# Designing a minibinder against PerR

The target is the peroxide-responsive transcriptional repressor PerR from Bacillales.

Target sequence: MAAQLEQALAKLKTTGVRMTPQRHAILSFLLDSMTHPTADDIYKSLESKFPNMSVATVYNNLKVFIESGLVRELTYGDSSSRFDADMTDHYHAVCEACGKISDFEYPPLPDVEGTAARQTGFQVRGYRLEVYGVCPDCTGITKH

Starting binder sequence: SRRLQRPKDRALIILEDYPDADAVADEIAEIMRDNPEYADEILSMLINIRDQGEYDDEEGQRLLEEVIRRLEGR

Folding the sequences together gives this model.
């Protein structure tokens, strides 16, 4: 966790983004989170420490992190966006029925980036992998 | 977007994103001119940020102090 935060801060420095106390706090919250919070969740967790912060300013900071490659925006259908700062070997499964997003582990796929670069000529900066299906709650195969 | 963009939220975004005090002061002054009923609120917010030490680095603090000085001198 401390190492992940240090790594994220170092990456921000290489992009020329100014680090503010609000940005530090948002990144720390995301890295500590075991869930995929919305901008409103982040705002509610930090509002007492930063009384001038609002949901709109949280969203702006999240956009900065997305452009910097530190945070992924997770969306499906009409649901509010969720945000994930875990850029390591985690992928997402999305329930097409309810929009639930679950993590799963799988090794990195470096051949995807290399193949895309060769075929398109892009300077490839990363990839996103999502699988789609129906979660246990929506199939009725759950332990309650 | 469904989010309301209050004049003070726009000002805070500019303070965080723009590269120097001239650009920040010019953009925030424009917001204050376009929204005169909120101008005192915006300036008070910037002063509160300075006095509460929300910016904890020397560069950020200097930028904020210069912005406030330019806005008060208008």
């Amino acid at each position: 966790m401390a190492a992940q935060l240090e790594q994220a801060l170092a990456k921000l420095k290489t992009t020329g983004v100014r680090m503010t106390p609000q940005r530090h706090a948002i990144l720390s919250f995301l890295l500590d989170s075991m869930t995929h919070p919305t901008a409103d969740d982040i705002y509610k967790s930090l509002e007492s420490k930063f009384p001038n912060m609002s949901v709109a300013t949280v969203y702006n900071n999240l956009k900065v992190f997305i452009e910097s490659g530190l945070v992924r925006e997770l969306t499906y259908g009409d649901s509010s966006s969720r945000f994930d700062a875990d850029m390591t070997d985690h992928y997402h499964a999305v329930c097409e029925a309810c929009g639930k997003i679950s993590d799963f582990e799988y090794p990195p796929l470096p051949d995807v980036e290399g193949t895309a670069a060769r075929q398109t000529g892009f300077q490839v900066r990363g990839y996103r992998l999502e699988v789609y299906g129906v979660c246990p709650d929506c199939t009725g195969i759950t332990k309650h | 977007s469904r989010r309301l963009q209050r004049p003070k939220d726009r000002a805070l975004i500019i303070l965080e994103d723009y590269p120097d005090a001239d650009a920040v002061a010019d953009e925030i002054a424009e917001i204050m001119r376009d929204n005169p009923e909120y101008a005192d609120e915006i300036l008070s917010m910037l002063i509160n940020i300075r006095d509460q030490g929300e910016y904890d680095d020397e560069e950020g603090q200097r930028l904020l102090e210069e912005v406030i000085r330019r806005l008060e001198g208008r």

All structures and binding effects described here are computed predictions, not laboratory measurements.

## The binder's N-terminal loop and helices

Does Arg3→Val make this binder stickier to the target? No, it is predicted to be about equally sticky. Neither residue at this loop position gives a reliable bound structure. The starting design remains the parent, the best design so far and the one from which each mutant is made.

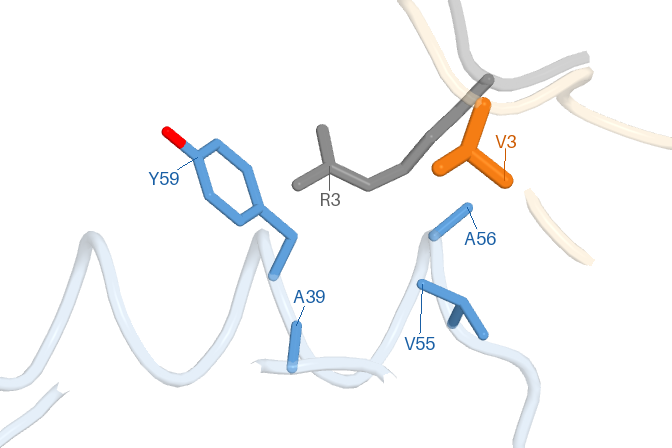
Arg3→Val, with the old side chain in gray, the new one in orange, and target Ala39, Val55, Ala56 and Tyr59 in blue. Each close-up shows one of several predicted models, with close polar atoms joined by dashes; the text goes by what most predictions agree on, which may be fewer bonds.

Would Asp9→Leu likely compromise the binder's hold on the target? Yes, the predicted hold weakens. The substitution trades a negative charge in helix 1 for a hydrophobic group, but neither version is placed reliably enough for contacts to explain the loss.

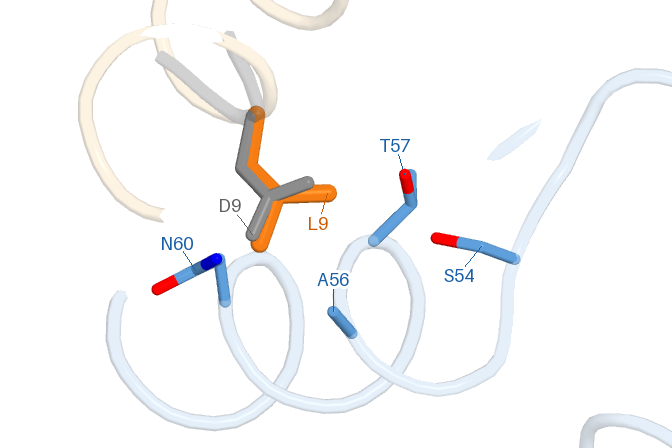
Asp9→Leu near target Ser54, Ala56, Thr57 and Asn60, with the old binder laid onto the new pose.

Which direction does binding move with Asn48→Thr? Downward, in the prediction. There are no dependable contacts to compare, though β-branched threonine may sit poorly in helix 3.

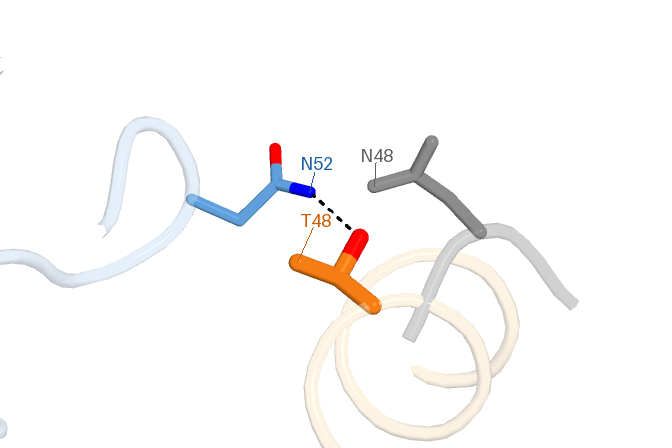
Asn48→Thr beside target Asn52.

Does Glu16→Lys give a better, worse or equivalent binder? A worse one, as modelled. This reverses a charge on helix 1, which may matter, but the binder's placement is too uncertain to say.

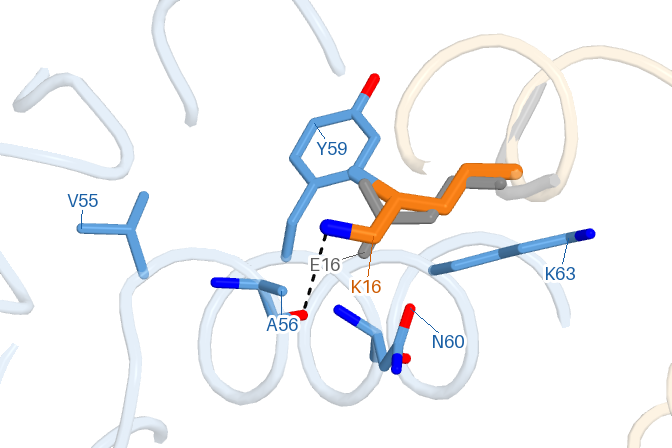
Glu16→Lys near target Tyr59, Asn60 and Lys63, with the old binder laid onto the new pose.

Does Ile13→Gln make the binder stickier? No, it is computed to be less sticky. Helix 1 loses a hydrophobic side chain to a polar amide, again with no trustworthy contacts to interpret.

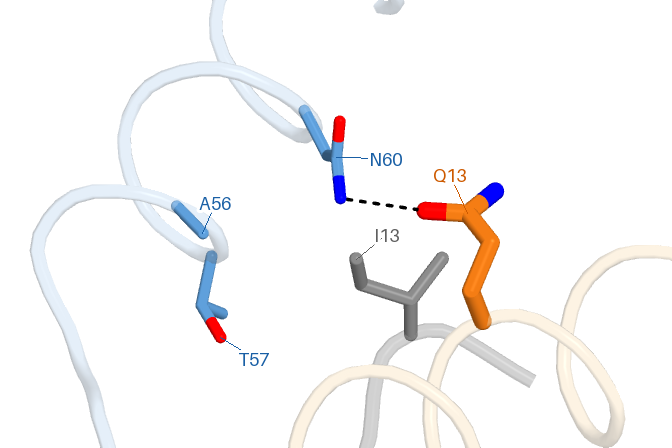
Ile13→Gln near target Ala56, Thr57 and Asn60.

Would Arg3→Tyr compromise the hold? Unlikely; the hold is predicted to tighten. The binder now takes a well-defined position, with its Tyr3 resting against target Ala39, Val55 and Tyr59. Since valine also removes the charge and brings no gain, the aromatic ring's reach across this hydrophobic patch probably matters. This mutant becomes the parent.

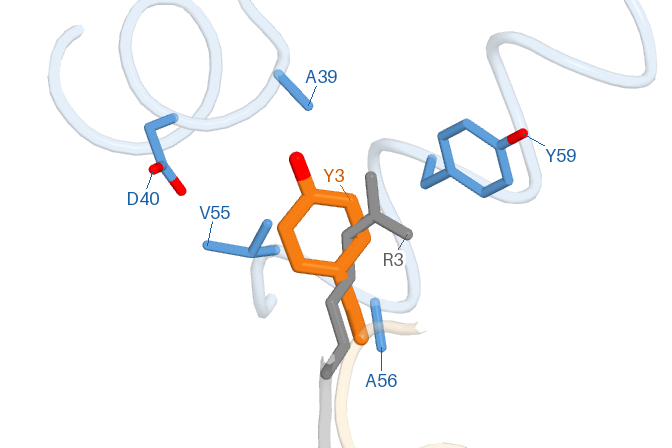
Arg3→Tyr among target Ala39, Asp40, Val55, Ala56 and Tyr59.

## Helix 1 along target Ser54 to Asn60

Which way does binding move with Asp9→His? Sharply downward, in the model. The parent's Asp9 hydrogen-bonds to target Ser54, while the mutant has no reliable placement. With leucine also unfavorable earlier, the site seems to prefer a small hydrogen-bond acceptor.

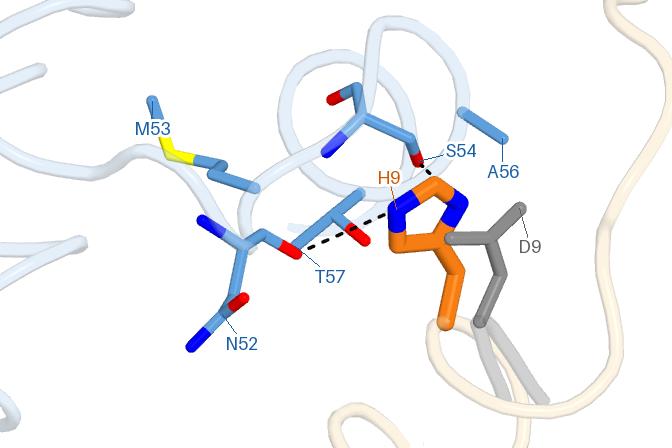
Asp9→His near target Asn52, Met53, Ser54, Ala56 and Thr57.

Is the Ile13→Ala mutant better, worse or equivalent? It is predicted to bind worse. Binder Ile13 lies against target Thr57 and Asn60. Alanine is probably too short to fill that space, and the bound arrangement becomes uncertain.

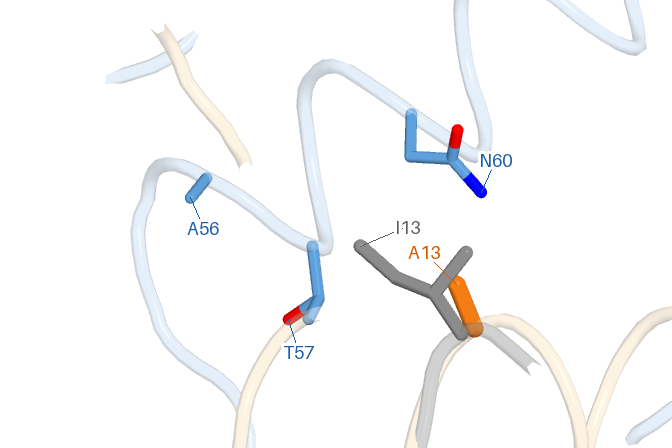
Ile13→Ala near target Ala56, Thr57 and Asn60.

## The binder's connecting loops

Does Tyr55→Met make the binder stickier? No, far less sticky by prediction. Binder Tyr55 leans on target Pro21, and the methionine mutant has no clear binding mode. Aromatic rings stack well on proline, a fit that a flexible chain may not reproduce.

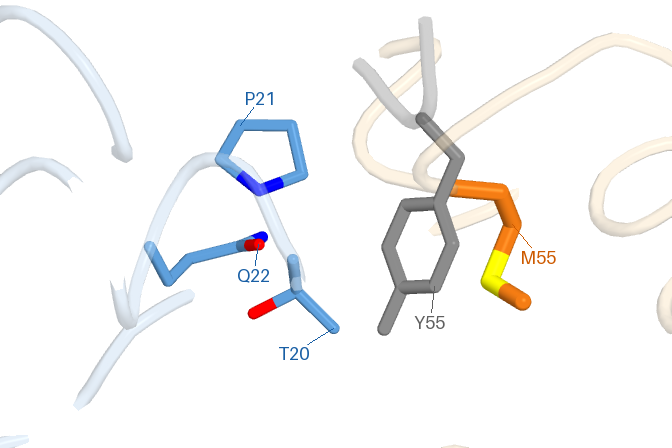
Tyr55→Met beside target Thr20, Pro21 and Gln22.

Would Asp20→Glu compromise the hold? Unlikely; the modelled hold stays about the same. Neither acidic side chain makes a lasting target contact from this loop, so the extra length seems immaterial. The parent keeps Asp20.

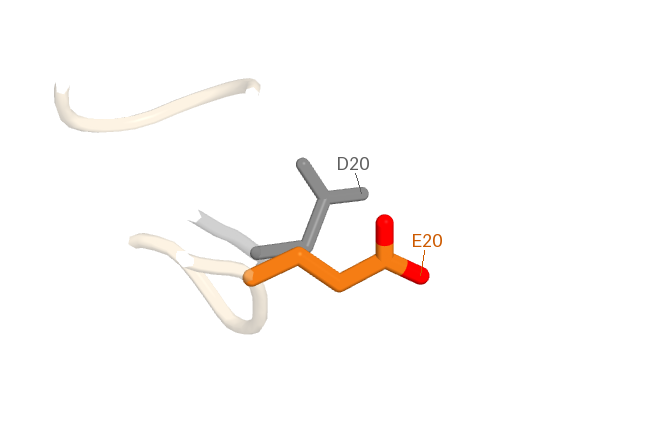
Asp20→Glu, with no target residue close enough to draw.

## The helices facing target Arg18, Arg23 and Asn52

Which direction does binding move with Leu15→Asp? Steeply downward, as computed. The parent's Leu15 hydrogen-bonds to target Arg18 through the backbone, and the mutant cannot be placed reliably. That bond alone does not explain a side-chain preference, but aspartate may destabilize helix 1 or its packing within the binder.

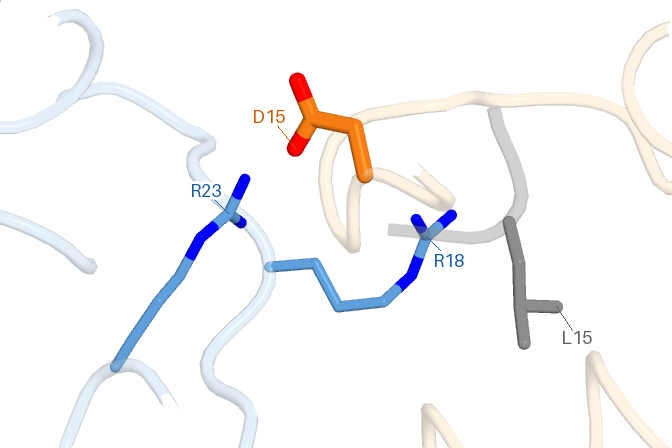
Leu15→Asp near target Arg18 and Arg23, with the mutant laid onto the parent's pose.

Does Met45→His give a better, worse or equivalent binder? A far worse one, in the prediction. Met45 in binder helix 3 presses against target Asn52, whereas histidine leaves the complex poorly defined. A rigid, polar ring probably cannot mold to that surface as methionine does.

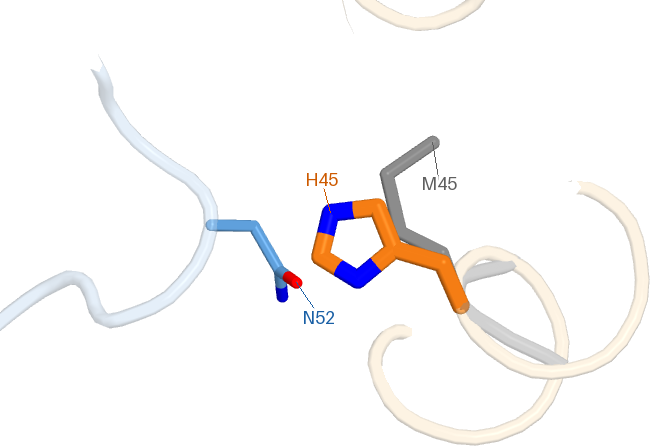
Met45→His beside target Asn52, with the mutant laid onto the parent's pose.

Does Asp17→Lys make the binder stickier? No, it is expected to be less sticky. Asp17 in binder helix 1 forms a salt bridge with target Arg23 and a hydrogen bond to target Asn60. Lysine presumably repels the arginine, and the mutant finds no convincing position.

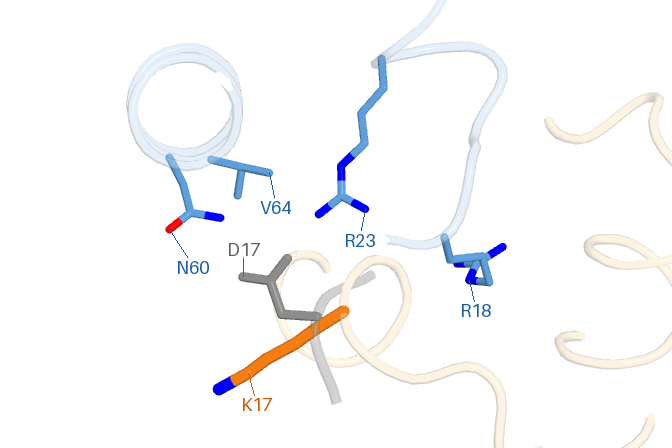
Asp17→Lys near target Arg18, Arg23, Asn60 and Val64.

## The N-terminal loop beside target Ala56

Would Leu4→Pro compromise the hold? Unlikely; the predicted hold tightens. Both residues only graze target Ala56, but elsewhere binder Glu16 gains a salt bridge with target Arg23. Proline restricts the backbone, so it may help by stiffening the loop and adjusting how the binder sits. This mutant, carrying Tyr3 and Pro4, becomes the parent.

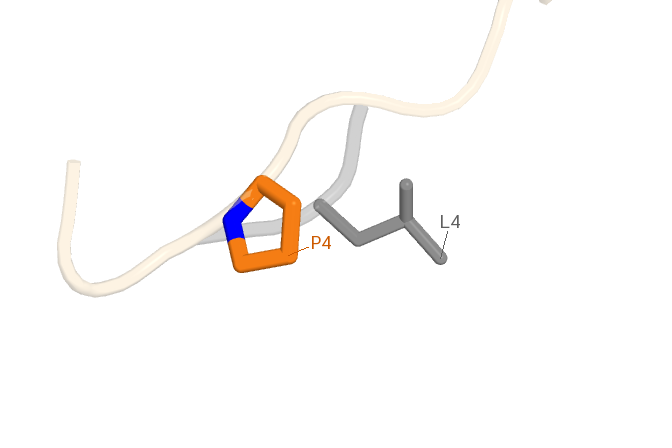
Leu4→Pro, with no target residue close enough to draw.

Which way does binding move with Gln5→Met? Far downward, in the model. Binder Gln5 only brushes target Ala56, yet the methionine mutant has no dependable placement. So light a contact does not explain the size of the loss.

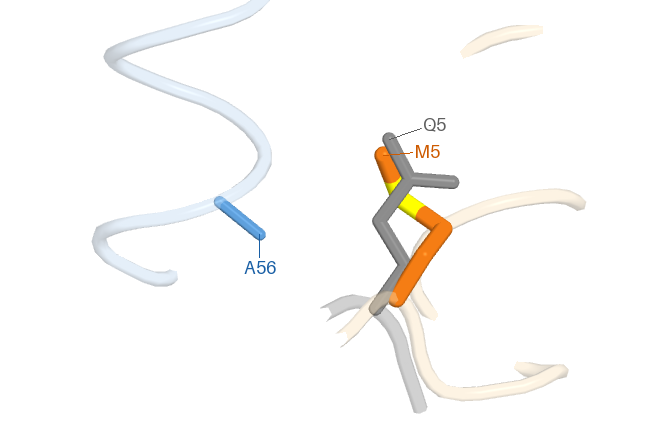
Gln5→Met near target Ala56.

## The helices facing target Gln22, Arg23 and Asn52 to Asn60

Is the Ile49→Tyr mutant better, worse or equivalent? It is predicted to bind far worse. Ile49 in binder helix 3 sits against target Asn52, and tyrosine leaves the docking uncertain. The larger ring may crowd a site that isoleucine already fills.

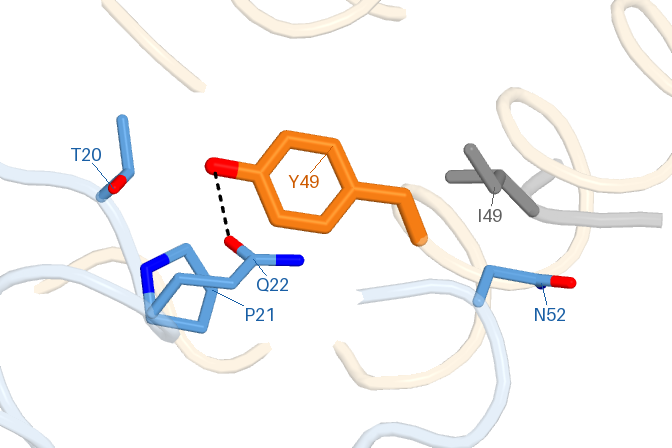
Ile49→Tyr near target Thr20, Pro21, Gln22 and Asn52.

Does Asp17→Lys make the binder stickier now that it carries Pro4? No, it is computed to be far less sticky. The parent's Asp17 still bonds to target Arg23 and Asn60, and the mutant again lacks a settled position. With binder Glu16 now also paired to that arginine, a positive charge may disturb a larger network.

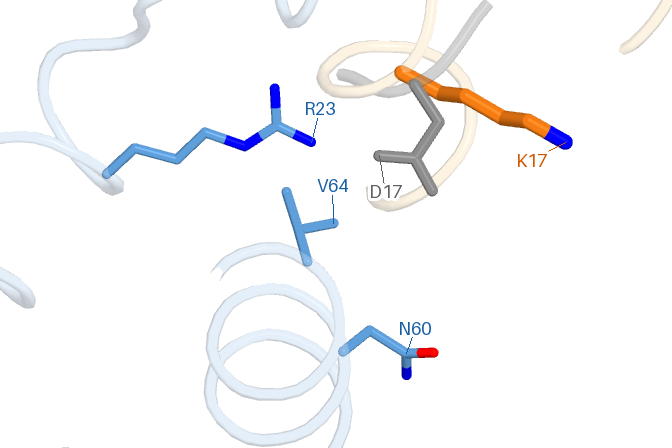
Asp17→Lys near target Arg23, Asn60 and Val64.

Would Ile13→Met compromise the hold? Yes, severely, according to the prediction. The packing of binder Ile13 against target Thr57 and Asn60 gives way to an ill-defined complex. Glutamine, alanine and methionine all lose here, suggesting that isoleucine's branched shape matters beyond its hydrophobicity.

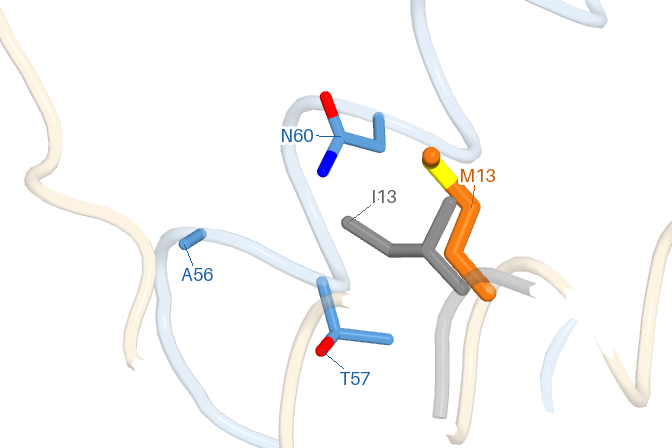
Ile13→Met near target Ala56, Thr57 and Asn60.

Which direction does binding move with Leu12→Tyr? Strongly upward, as modelled. Leu12 in binder helix 1 touches target Thr57. Tyrosine keeps that contact, extends to target Gln22, Asn52 and Met53, and hydrogen-bonds to that glutamine. A ring tipped with a hydroxyl seems well suited to this partly polar site.

Elsewhere, binder Glu16, Asn48 and Gln52 gain packing against target Gln22, Asn52 and Pro51, respectively. Binder Glu16 loses its backbone hydrogen bond to target Arg23, while binder Asp17 and Glu54 lose their respective hydrogen bonds to target Asn60 and Gln22. The gains apparently outweigh these losses, and Tyr12 is kept.

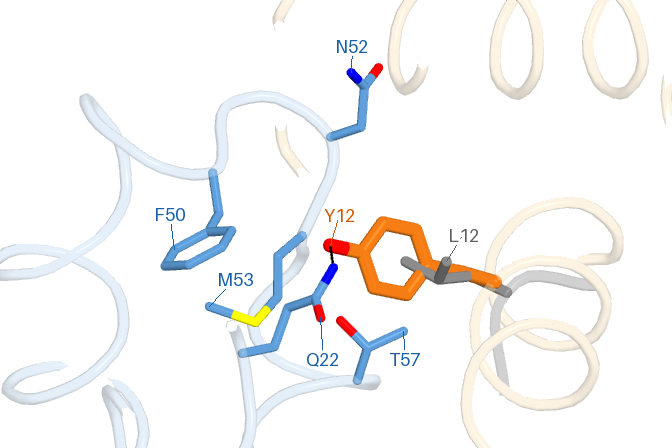
Leu12→Tyr among target Gln22, Phe50, Asn52, Met53 and Thr57.

## The whole interface

The best design combines Arg3→Tyr, Leu4→Pro and Leu12→Tyr. It is predicted to bind far better than the starting design, with a well-defined interface.

Final binder sequence: SRYPQRPKDRAYIILEDYPDADAVADEIAEIMRDNPEYADEILSMLINIRDQGEYDDEEGQRLLEEVIRRLEGR

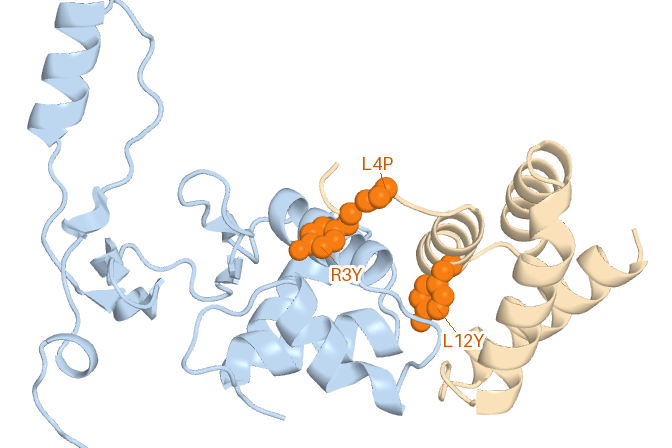
The final complex, with the target in pale blue, the binder in pale orange, and the side chains from Arg3→Tyr, Leu4→Pro and Leu12→Tyr as orange spheres.

Against PerR, the predictions favor tyrosine at binder position 3, covering target Ala39, Val55, Ala56 and Tyr59, and at position 12, linking target Gln22 with Asn52, Met53 and Thr57. They also favor keeping binder Tyr55 against target Thr20 to Gln22, and proline at position 4, perhaps for the shape it gives the loop.

Along helix 1, they favor acidic side chains: binder Asp9 for target Ser54, and binder Glu16 and Asp17 for target Arg23. That glutamate also hydrogen-bonds to target Thr20 and Asn61. Well-fitted hydrophobic residues carry further contacts, with binder Ile13 on target Thr57 and Asn60, and binder Met45 and Ile49 on target Asn52. Binder Asn48 and Glu54 add hydrogen bonds to that same asparagine.

The predictions disfavor lysine at binder positions 16 and 17, bulkier residues at 9, aspartate at 15, threonine at 48, the rings tried at 45 and 49, and every tested replacement for Ile13. They also disfavor methionine in place of binder Tyr55 or Gln5, even though that glutamine hardly meets the target.